Antibody Fv variants against a C2H2-type domain-containing protein

The target was a C2H2-type domain-containing protein, or possibly one domain of it. The site combined a tyrosine-rich helical surface with loops bearing many acidic residues.

Target: MQIHPYWGNVGQDWAGFSSDITFNHSFFQGSDIEIFLGEEFDEDGDEIEEAPTSAQLDGFAATYQHFMNNMESCLDELCQKAFERYQRLYAHYYEHTEESGEPPLNVDTIDKHDPYIKELMYLRVLEGHTVKLTIRYELDTEHGMEFRFENGLIAAVGGIATT

Starting Fv: VH: QVQLVQSGAEVKKPGASVKVSCKASGYSFSPGGINWVRQAPGQGLEWMGDIHLPDGKAQYDKKFQGRVTMTRDTSISTAYMELSRLRSDDTAVYYCARPIYHEQQGTSTMVWGQGTTVTVSS VL: DIQMTQSPSFLSASVGDRVTITCRASQGISKYLAWYQQKPEKAPKRLIYAASTLDSGVPSRFSGSGSGTEFTLTISSLQPEDFATYYCQQDMTPRWTFGQGTKLEIK

Predicted starting complex, target first:
């Protein structure tokens, strides 16, 4: 365990090394969402046991602060990309009674899609100016939806642990 | 009521391959995954992998990596699991399973196929 | 990988008993744990998901509790049809992992 000027106590937690500070934003349900620092697993799939170095933590702090300073535009892009993913992968089922056996959801705008992406599980800050947001997606809870931001812009959208 | 119907029992020799199908009856597959789980005689449940139906991407447990392939054909609401280079210890019942989310009721159910017995013997 | 450990592996009990089975995850899984019942030569049947939510049609004598790494399945008054093998399963990630099972036998 090490103490960092920005992150506070950095120690092992349930999905890697976490910070003392937590994430909160009114768009997401819940509070005090955990922030993980660095990768959870190495390229062989084994858990990383070494804490991030002080230099890495400094870099993560700069990355996270940049993300937070641009939070409104990041969320706007997140909501847009989430809705685009819904349209591409999910709408053919949920909007067609002949496919689902259920009435259409009538999710034809970003605002109507937003309720399905409110359960933020955690954030992860990584090398390469990267922040990942991992969401338990209500319309595909097993695979979720994950957003990789690089320099405050979405670089990838996928299921949990795929970006 | 959605049901998962699997293909019939198979008897195979070591070194062969088996391909098990899992078909949704009634309506189409909902978005999400089809999971494959096997159970050897007298043993517990062993997850083999899943396929994400919307994008067709599969992931496999390390034990089966290189021997298993999971695919789907959404036009006929059918998923497939193929296991190659069969060994006698691959003798098991093979299940497909998936959660079904009922958004309007706010509930979830778990649906399992009836199981497909695969026997590998010389 | 998230390892799931159940205890006990075997449990002998009488009709009417209160039965408790525990499940421990090797890392935190929040509330994302399910409990299954399996009878001989049958597919597993999910009883509980999200740690404490009963599946449709599951009798109220079954209950689940816990979060993080420690979870409990409780049967408040054991019935003859409850003798089976029970499994816990994490579903926080798409890669399912099951506990080794708990066989519940009639005493």
């Amino acid at each position: 365990m090490q103490i960092h000027p920005y992150w506070g106590n950095v120690g092992q937690d349930w999905a890697g090394f976490s910070s003392d500070i937590t994430f909160n934003h009114s768009f997401f349900q819940g509070s005090d969402i955990e922030i993980f620092l660095g990768e959870e697993f190495d390229e062989d799939g084994d858990e990383i046991e070494e804490a991030p170095t002080s230099a890495q933590l400094d870099g993560f702090a700069a990355t996270y602060q940049h993300f937070m300073n641009n939070m409104e535009s990041c969320l706007d892009e997140l909501c847009q990309k989430a809705f685009e993913r819904y349209q591409r992968l999910y709408a053919h089922y949920y909007e067609h009674t002949e496919e689902s056996g259920e009435p259409p959801l009538n999710v034809d705008t970003i605002d109507k899609h937003d309720p399905y992406i409110k359960e933020l599980m955690y954030l992860r800050v990584l090398e390469g100016h990267t922040v990942k947001l991992t969401i338990r997606y209500e319309l595909d809870t097993e695979h979720g939806m994950e957003f990789r931001f690089e320099n405050g812009l979405i670089a990838a959208v996928g299921g949990i642990a795929t970006t | 009521q959605v049901q998962l119907v699997q293909s019939g029992a198979e008897v195979k020799k070591p070194g062969a391959s088996v391909k098990v199908s899992c078909k949704a009856s009634g309506y189409s597959f909902s978005p999400g995954g089809i999971n494959w789980v096997r159970q050897a005689p007298g043993q517990g449940l062993e997850w083999m992998g899943d396929i994400h139906l919307p994008d067709g991407k599969a992931q496999y447990d390390k034990k089966f990596q290189g021997r298993v392939t999971m695919t789907r054909d959404t036009s006929i609401s059918t998923a497939y699991m193929e296991l190659s280079r069969l060994r006698s210890d691959d003798t098991a019942v093979y299940y497909c399973a998936r959660p079904i989310y009922h958004e309007q009721q706010g509930t979830s159910t778990m649906v399992w196929g009836q199981g497909t017995t695969v026997t590998v013997s010389s | 990988d998230i390892q799931m450990t159940q205890s006990p592996s075997f449990l002998s009990a009488s009709v009417g008993d209160r039965v408790t089975i525990t499940c421990r995850a090797s890392q935190g899984i929040s509330k994302y744990l399910a409990w299954y019942q399996q009878k001989p030569e049958k597919a597993p049947k999910r009883l509980i998901y999200a740690a404490s939510t009963l599946d449709s049609g599951v009798p109220s004598r079954f209950s689940g509790s816990g979060s993080g790494t420690e979870f409990t399945l409780t049967i408040s008054s054991l019935q003859p049809e409850d003798f089976a093998t029970y499994y816990c399963q994490q579903d926080m990630t798409p890669r399912w992992t099951f506990g080794q099972g708990t066989k519940l036998e009639i005493k």

All structures and binding changes were predicted by computation, not measured. Numbering is sequential along each chain. Each trial was made on, and compared with, the incumbent, the best design up to that point.

1. Heavy H52N replaced a CDR-H2 histidine that hydrogen-bonded to target Asp140 and rested against target His143. Predicted binding was weaker. The variant could not be placed reliably, but asparagine may have lacked the reach and ring surface to serve both partners.

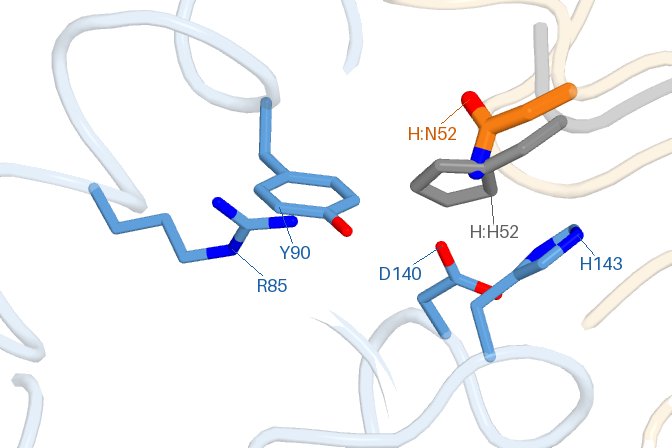
Heavy H52N with target Arg85, Tyr90, Asp140 and His143; the old side chain is gray, the new one orange and the target's residues blue. Here and below, any dashes link polar atoms that lie close in one sampled model; some don't hold up in repeat predictions, and the text doesn't count them.

2. Heavy Q105Y altered a CDR-H3 glutamine with no lasting target contact. The substitution was predicted to be neutral and was not kept. Tyrosine found no consistent partner either, and neighboring heavy Glu103 and Gln104 lost some contacts without evident cost.

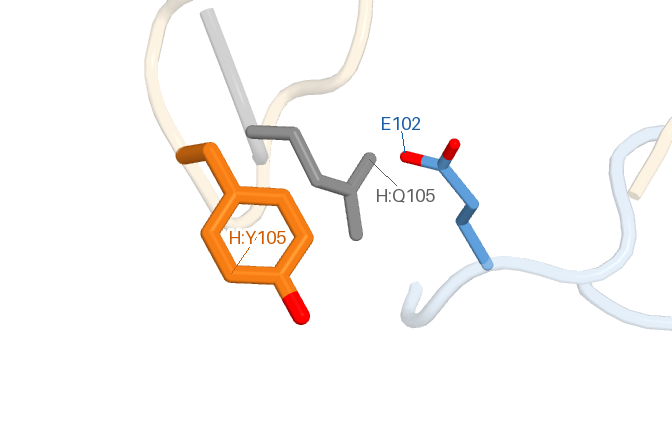
Heavy Q105Y with target Glu102.

3. Heavy P54L exchanged a CDR-H2 proline lying against target Leu89 and Tyr90. The variant was inferior by the score. Its binding geometry was uncertain, though proline's rigidity may have helped shape the loop.

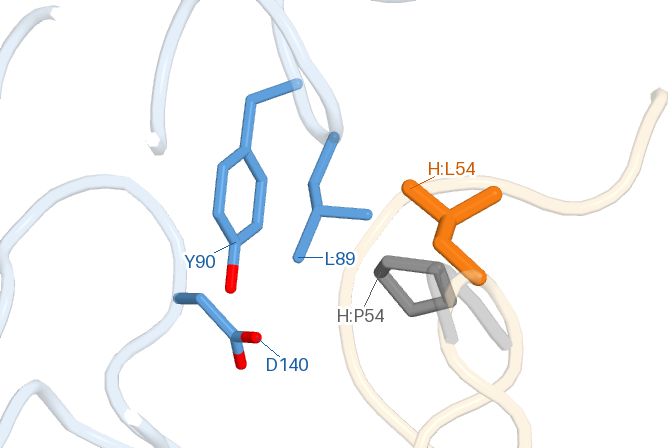
Heavy P54L with target Leu89, Tyr90 and Asp140.

4. Heavy G32S and H52T changed two residues at target Asp140 and His143, which the glycine grazed and the histidine engaged directly. A large predicted loss followed. No dependable structure emerged. Removing the histidine plausibly contributed, given trial 1, but the two effects were not separated.

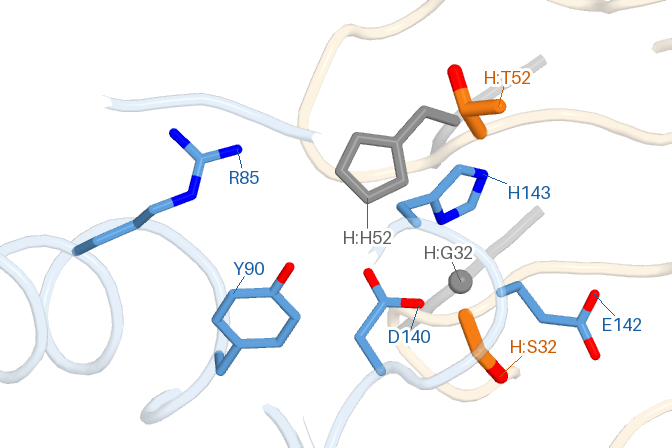
Heavy G32S and H52T with target Asp140, Glu142 and His143.

5. Heavy E103I replaced a CDR-H3 glutamate that touched target Leu105 and Tyr116 and lay close to target Glu138. Predicted binding was far stronger, and the variant became the incumbent. Isoleucine packed against target Tyr94 and Leu139, and its backbone hydrogen-bonded to target Glu102. Further hydrogen bonds joined heavy Gln104 to target Glu102 and Pro103, and heavy His52 to target Tyr90. Relief of charge repulsion and better nonpolar packing probably outweighed contacts lost at heavy Tyr27 and light Pro94.

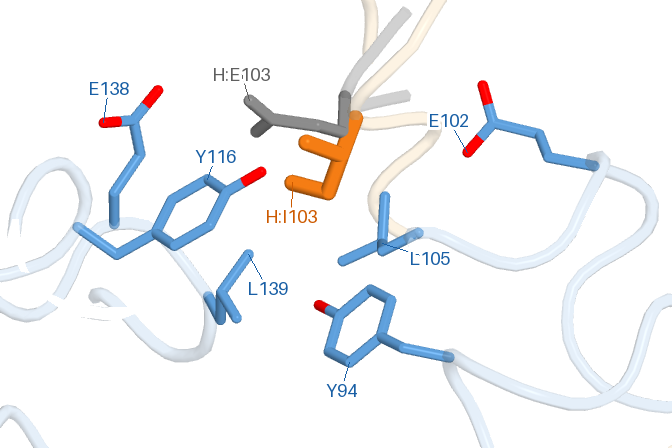
Heavy E103I with target Tyr94, Glu102, Glu138 and Leu139.

6. Heavy P54Q was paired with light Y32F. The proline touched target Leu89, while the CDR-L1 tyrosine hydrogen-bonded to target Glu119 and leaned on target Arg136. The pair was predicted to be deleterious. Both new residues kept the packing, but phenylalanine lacked the hydroxyl for the hydrogen bond. That loss, a looser CDR-H2, or both could have been responsible.

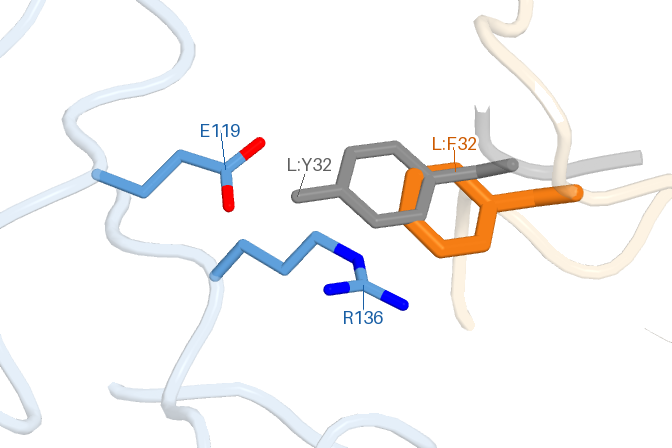
Light Y32F with target Glu119 and Arg136.

7. Light M92D changed a CDR-L3 methionine in marginal contact with target Met121 and Arg136. The result was a predicted loss. Aspartate remained just as peripheral and formed no salt bridge, so the contacts did not explain the outcome.

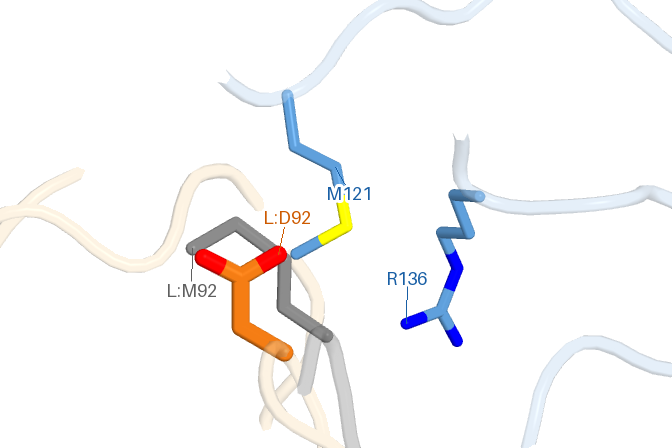
Light M92D with target Met121 and Arg136.

8. Heavy G33W and Q59Y replaced a glycine that skimmed target His143 and a glutamine hydrogen-bonded to the backbone of target Ile160. The variant was far inferior by the score. Tryptophan contacted target Asp140, Glu142 and His143, and tyrosine met target His143 and Thr162, but heavy His52 lost its hold on target Tyr90, Asp140 and His143. The added bulk probably displaced that histidine, although neither substitution was tested alone.

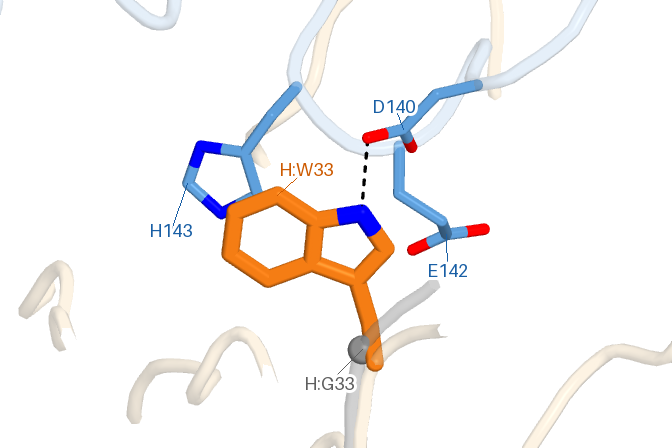
Heavy G33W with target Asp140, Glu142 and His143.

9. Heavy G32Q added a side chain where glycine brushed target Asp140 and His143. Predicted binding was essentially unchanged, and the incumbent stayed. Glutamine hydrogen-bonded to target Tyr94, suggesting that there was room for it but little net reward.

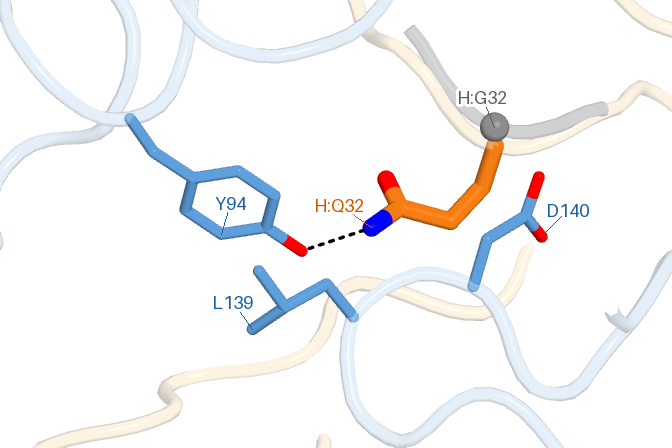
Heavy G32Q with target Tyr94, Leu139 and Asp140.

10. Light Y32E replaced the tyrosine that engaged target Glu119 and Arg136. It was predicted to be harmful. Glutamate formed a salt bridge with the arginine but gave up both the ring packing and the hydrogen bond, which together were apparently worth more.

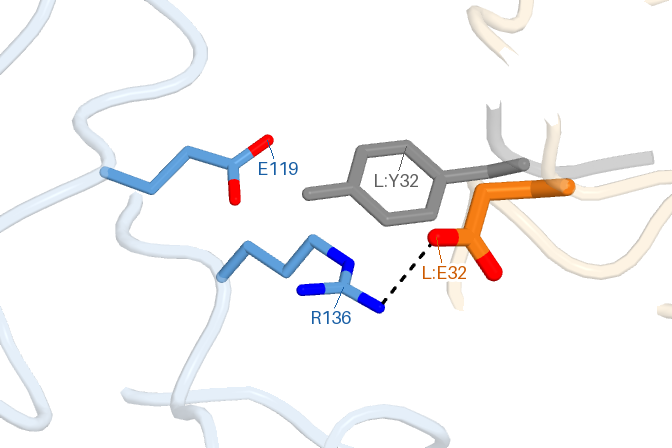
Light Y32E with target Glu119 and Arg136.

11. Heavy S28G removed the side chain of a CDR-H1 serine that touched target Glu99 and hydrogen-bonded to its backbone. The substitution was predicted to be harmless but was not retained. Glycine made a backbone-to-backbone hydrogen bond with the same residue, which may have compensated.

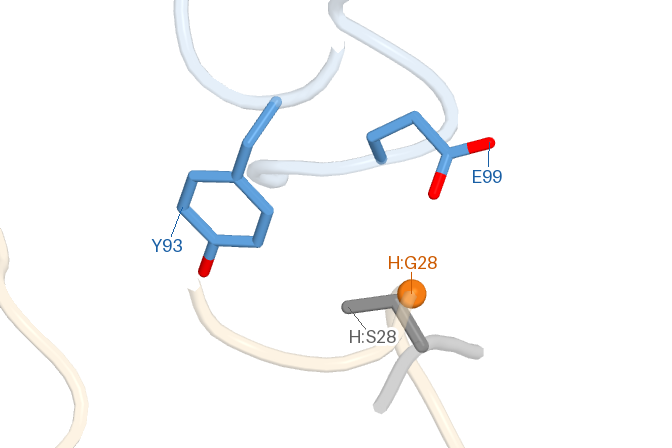
Heavy S28G with target Tyr93 and Glu99.

12. Heavy G32D again changed the glycine bordering target Asp140 and His143. Predicted binding was weaker than the incumbent's. The new carboxylate lay near target Asp140. Because the larger, uncharged glutamine had been tolerated, repulsion was a likelier cause than crowding.

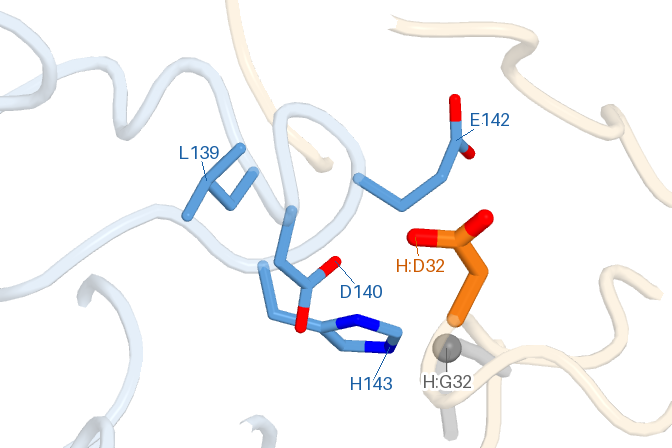
Heavy G32D with target Leu139, Asp140, Glu142 and His143.

13. Heavy P99L exchanged a CDR-H3 proline resting on target Glu142. This gave a predicted gain and was carried forward. Leucine kept that contact, while heavy Tyr101 gained packing against target Asp140 and moved a hydrogen bond from the side chain of target Thr141 to its backbone. Releasing the proline's constraint may have let the loop settle more favorably.

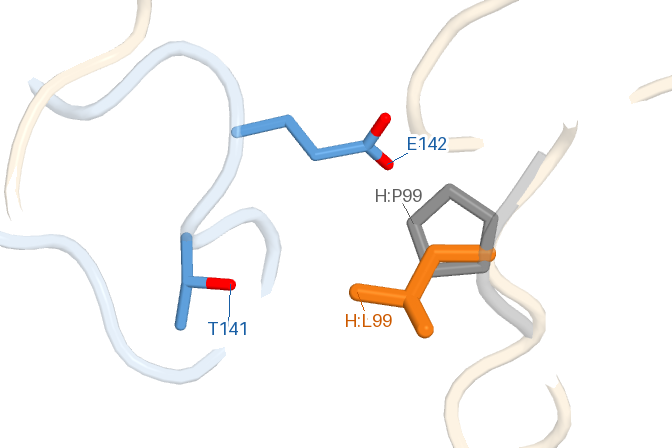
Heavy P99L with target Thr141 and Glu142.

14. Heavy S30V altered a serine at the edge of target Tyr93. The variant was equivalent by the score and was set aside. Valine only skimmed target Leu89 and Tyr93, probably burying too little surface to matter.

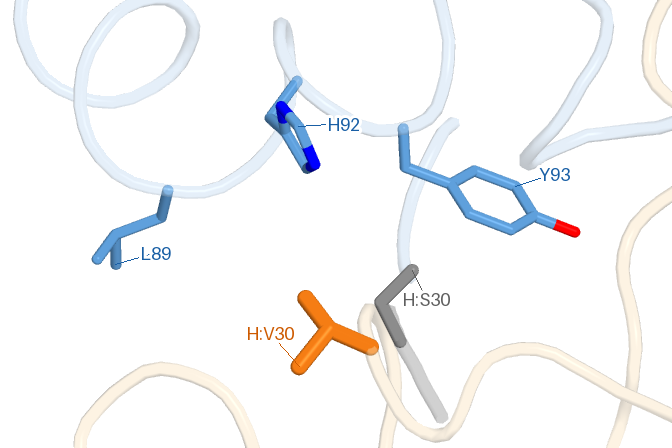
Heavy S30V with target Leu89, His92 and Tyr93.

15. Heavy P31V and Y101L came together. The proline lay against target Tyr90, Tyr93 and Tyr94, and the tyrosine packed and hydrogen-bonded along target Asp140, Thr141 and Glu142. The pair was predicted to be beneficial and entered the incumbent. Valine retained only target Tyr93 and leucine made only glancing contacts, but hydrogen bonds appeared from heavy Tyr27 to the backbone of target Ser100 and from light Trp96 to target Glu142. The local contacts did not explain the gain, which may have reflected a wider adjustment and could not be assigned to either substitution.

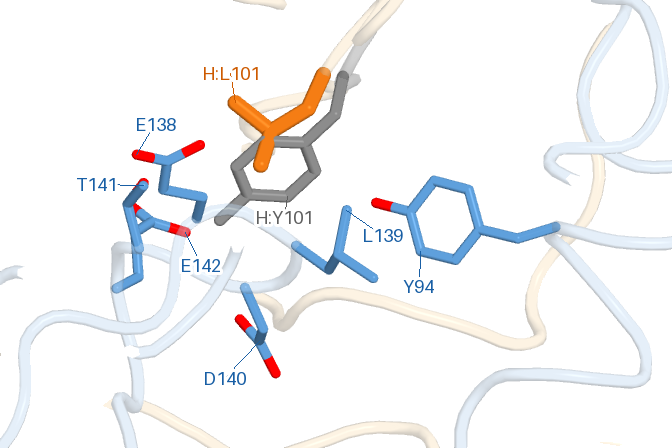
Heavy Y101L with target Asp140, Thr141 and Glu142.

16. Heavy Q59I and light P94M changed two neighbors of target Ile160: the glutamine bonded to its backbone, and the proline sat against it. The combination was predicted to be neutral and was not adopted. Isoleucine lost the hydrogen bond, methionine extended its packing to target Glu142 and His143, and heavy Asp50 came near the like charge of target Glu142. These effects may have cancelled.

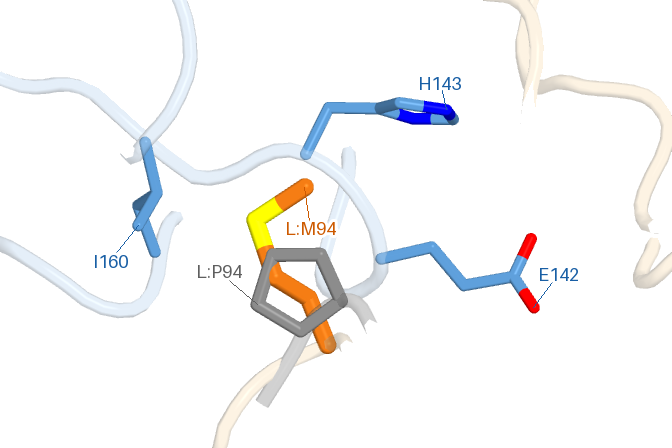
Light P94M with target Glu142, His143 and Ile160.

17. Heavy I103G was combined with light Y32F. The isoleucine lay against target Tyr94 and Leu139, and the tyrosine engaged target Glu119 and Arg136. Predicted binding was far weaker. Glycine kept the backbone hydrogen bond to target Glu102 but lost the nonpolar contacts, whereas phenylalanine kept its packing but lost the hydrogen bond to target Glu119. Both losses may have contributed, in unknown proportion.

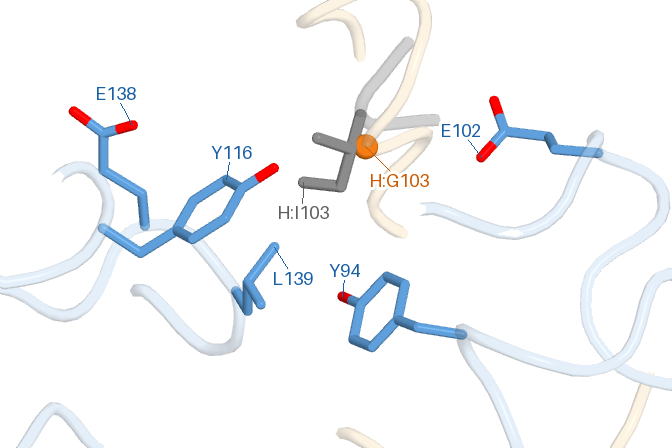
Heavy I103G with target Tyr94, Glu102 and Leu139.

The best design was the incumbent from trial 15, carrying heavy P31V, P99L, Y101L and E103I with an unchanged light chain. It was far superior to the start by the score, and its interface was modelled with confidence.

Final Fv: VH: QVQLVQSGAEVKKPGASVKVSCKASGYSFSVGGINWVRQAPGQGLEWMGDIHLPDGKAQYDKKFQGRVTMTRDTSISTAYMELSRLRSDDTAVYYCARLILHIQQGTSTMVWGQGTTVTVSS VL: DIQMTQSPSFLSASVGDRVTITCRASQGISKYLAWYQQKPEKAPKRLIYAASTLDSGVPSRFSGSGSGTEFTLTISSLQPEDFATYYCQQDMTPRWTFGQGTKLEIK

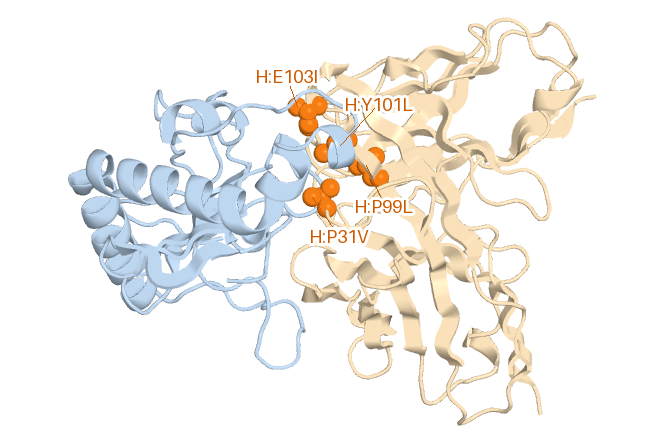
The final complex, with the target pale blue, the binder pale orange and side chains that differ from the start as orange spheres.

For this target, the predictions most clearly favored a nonpolar side chain such as isoleucine at heavy 103, seated against target Tyr94 and Leu139, with the CDR-H3 backbone bonding to target Glu102. They also favored leucine at heavy 99 and, as a pair, valine at heavy 31 and leucine at heavy 101. The preferred anchors were histidine at heavy 52 for target Tyr90, Asp140 and His143, proline at heavy 54 beside target Leu89, and tyrosine at light 32, offering a hydroxyl to target Glu119 and a ring to target Arg136. Heavy 28, 30 and 105 tolerated the substitutions tried. The predictions argued against acidic side chains at heavy 32 and 103 and at light 32 and 92, and against paired bulky aromatics at heavy 33 and 59, whose added contacts came at the expense of heavy His52.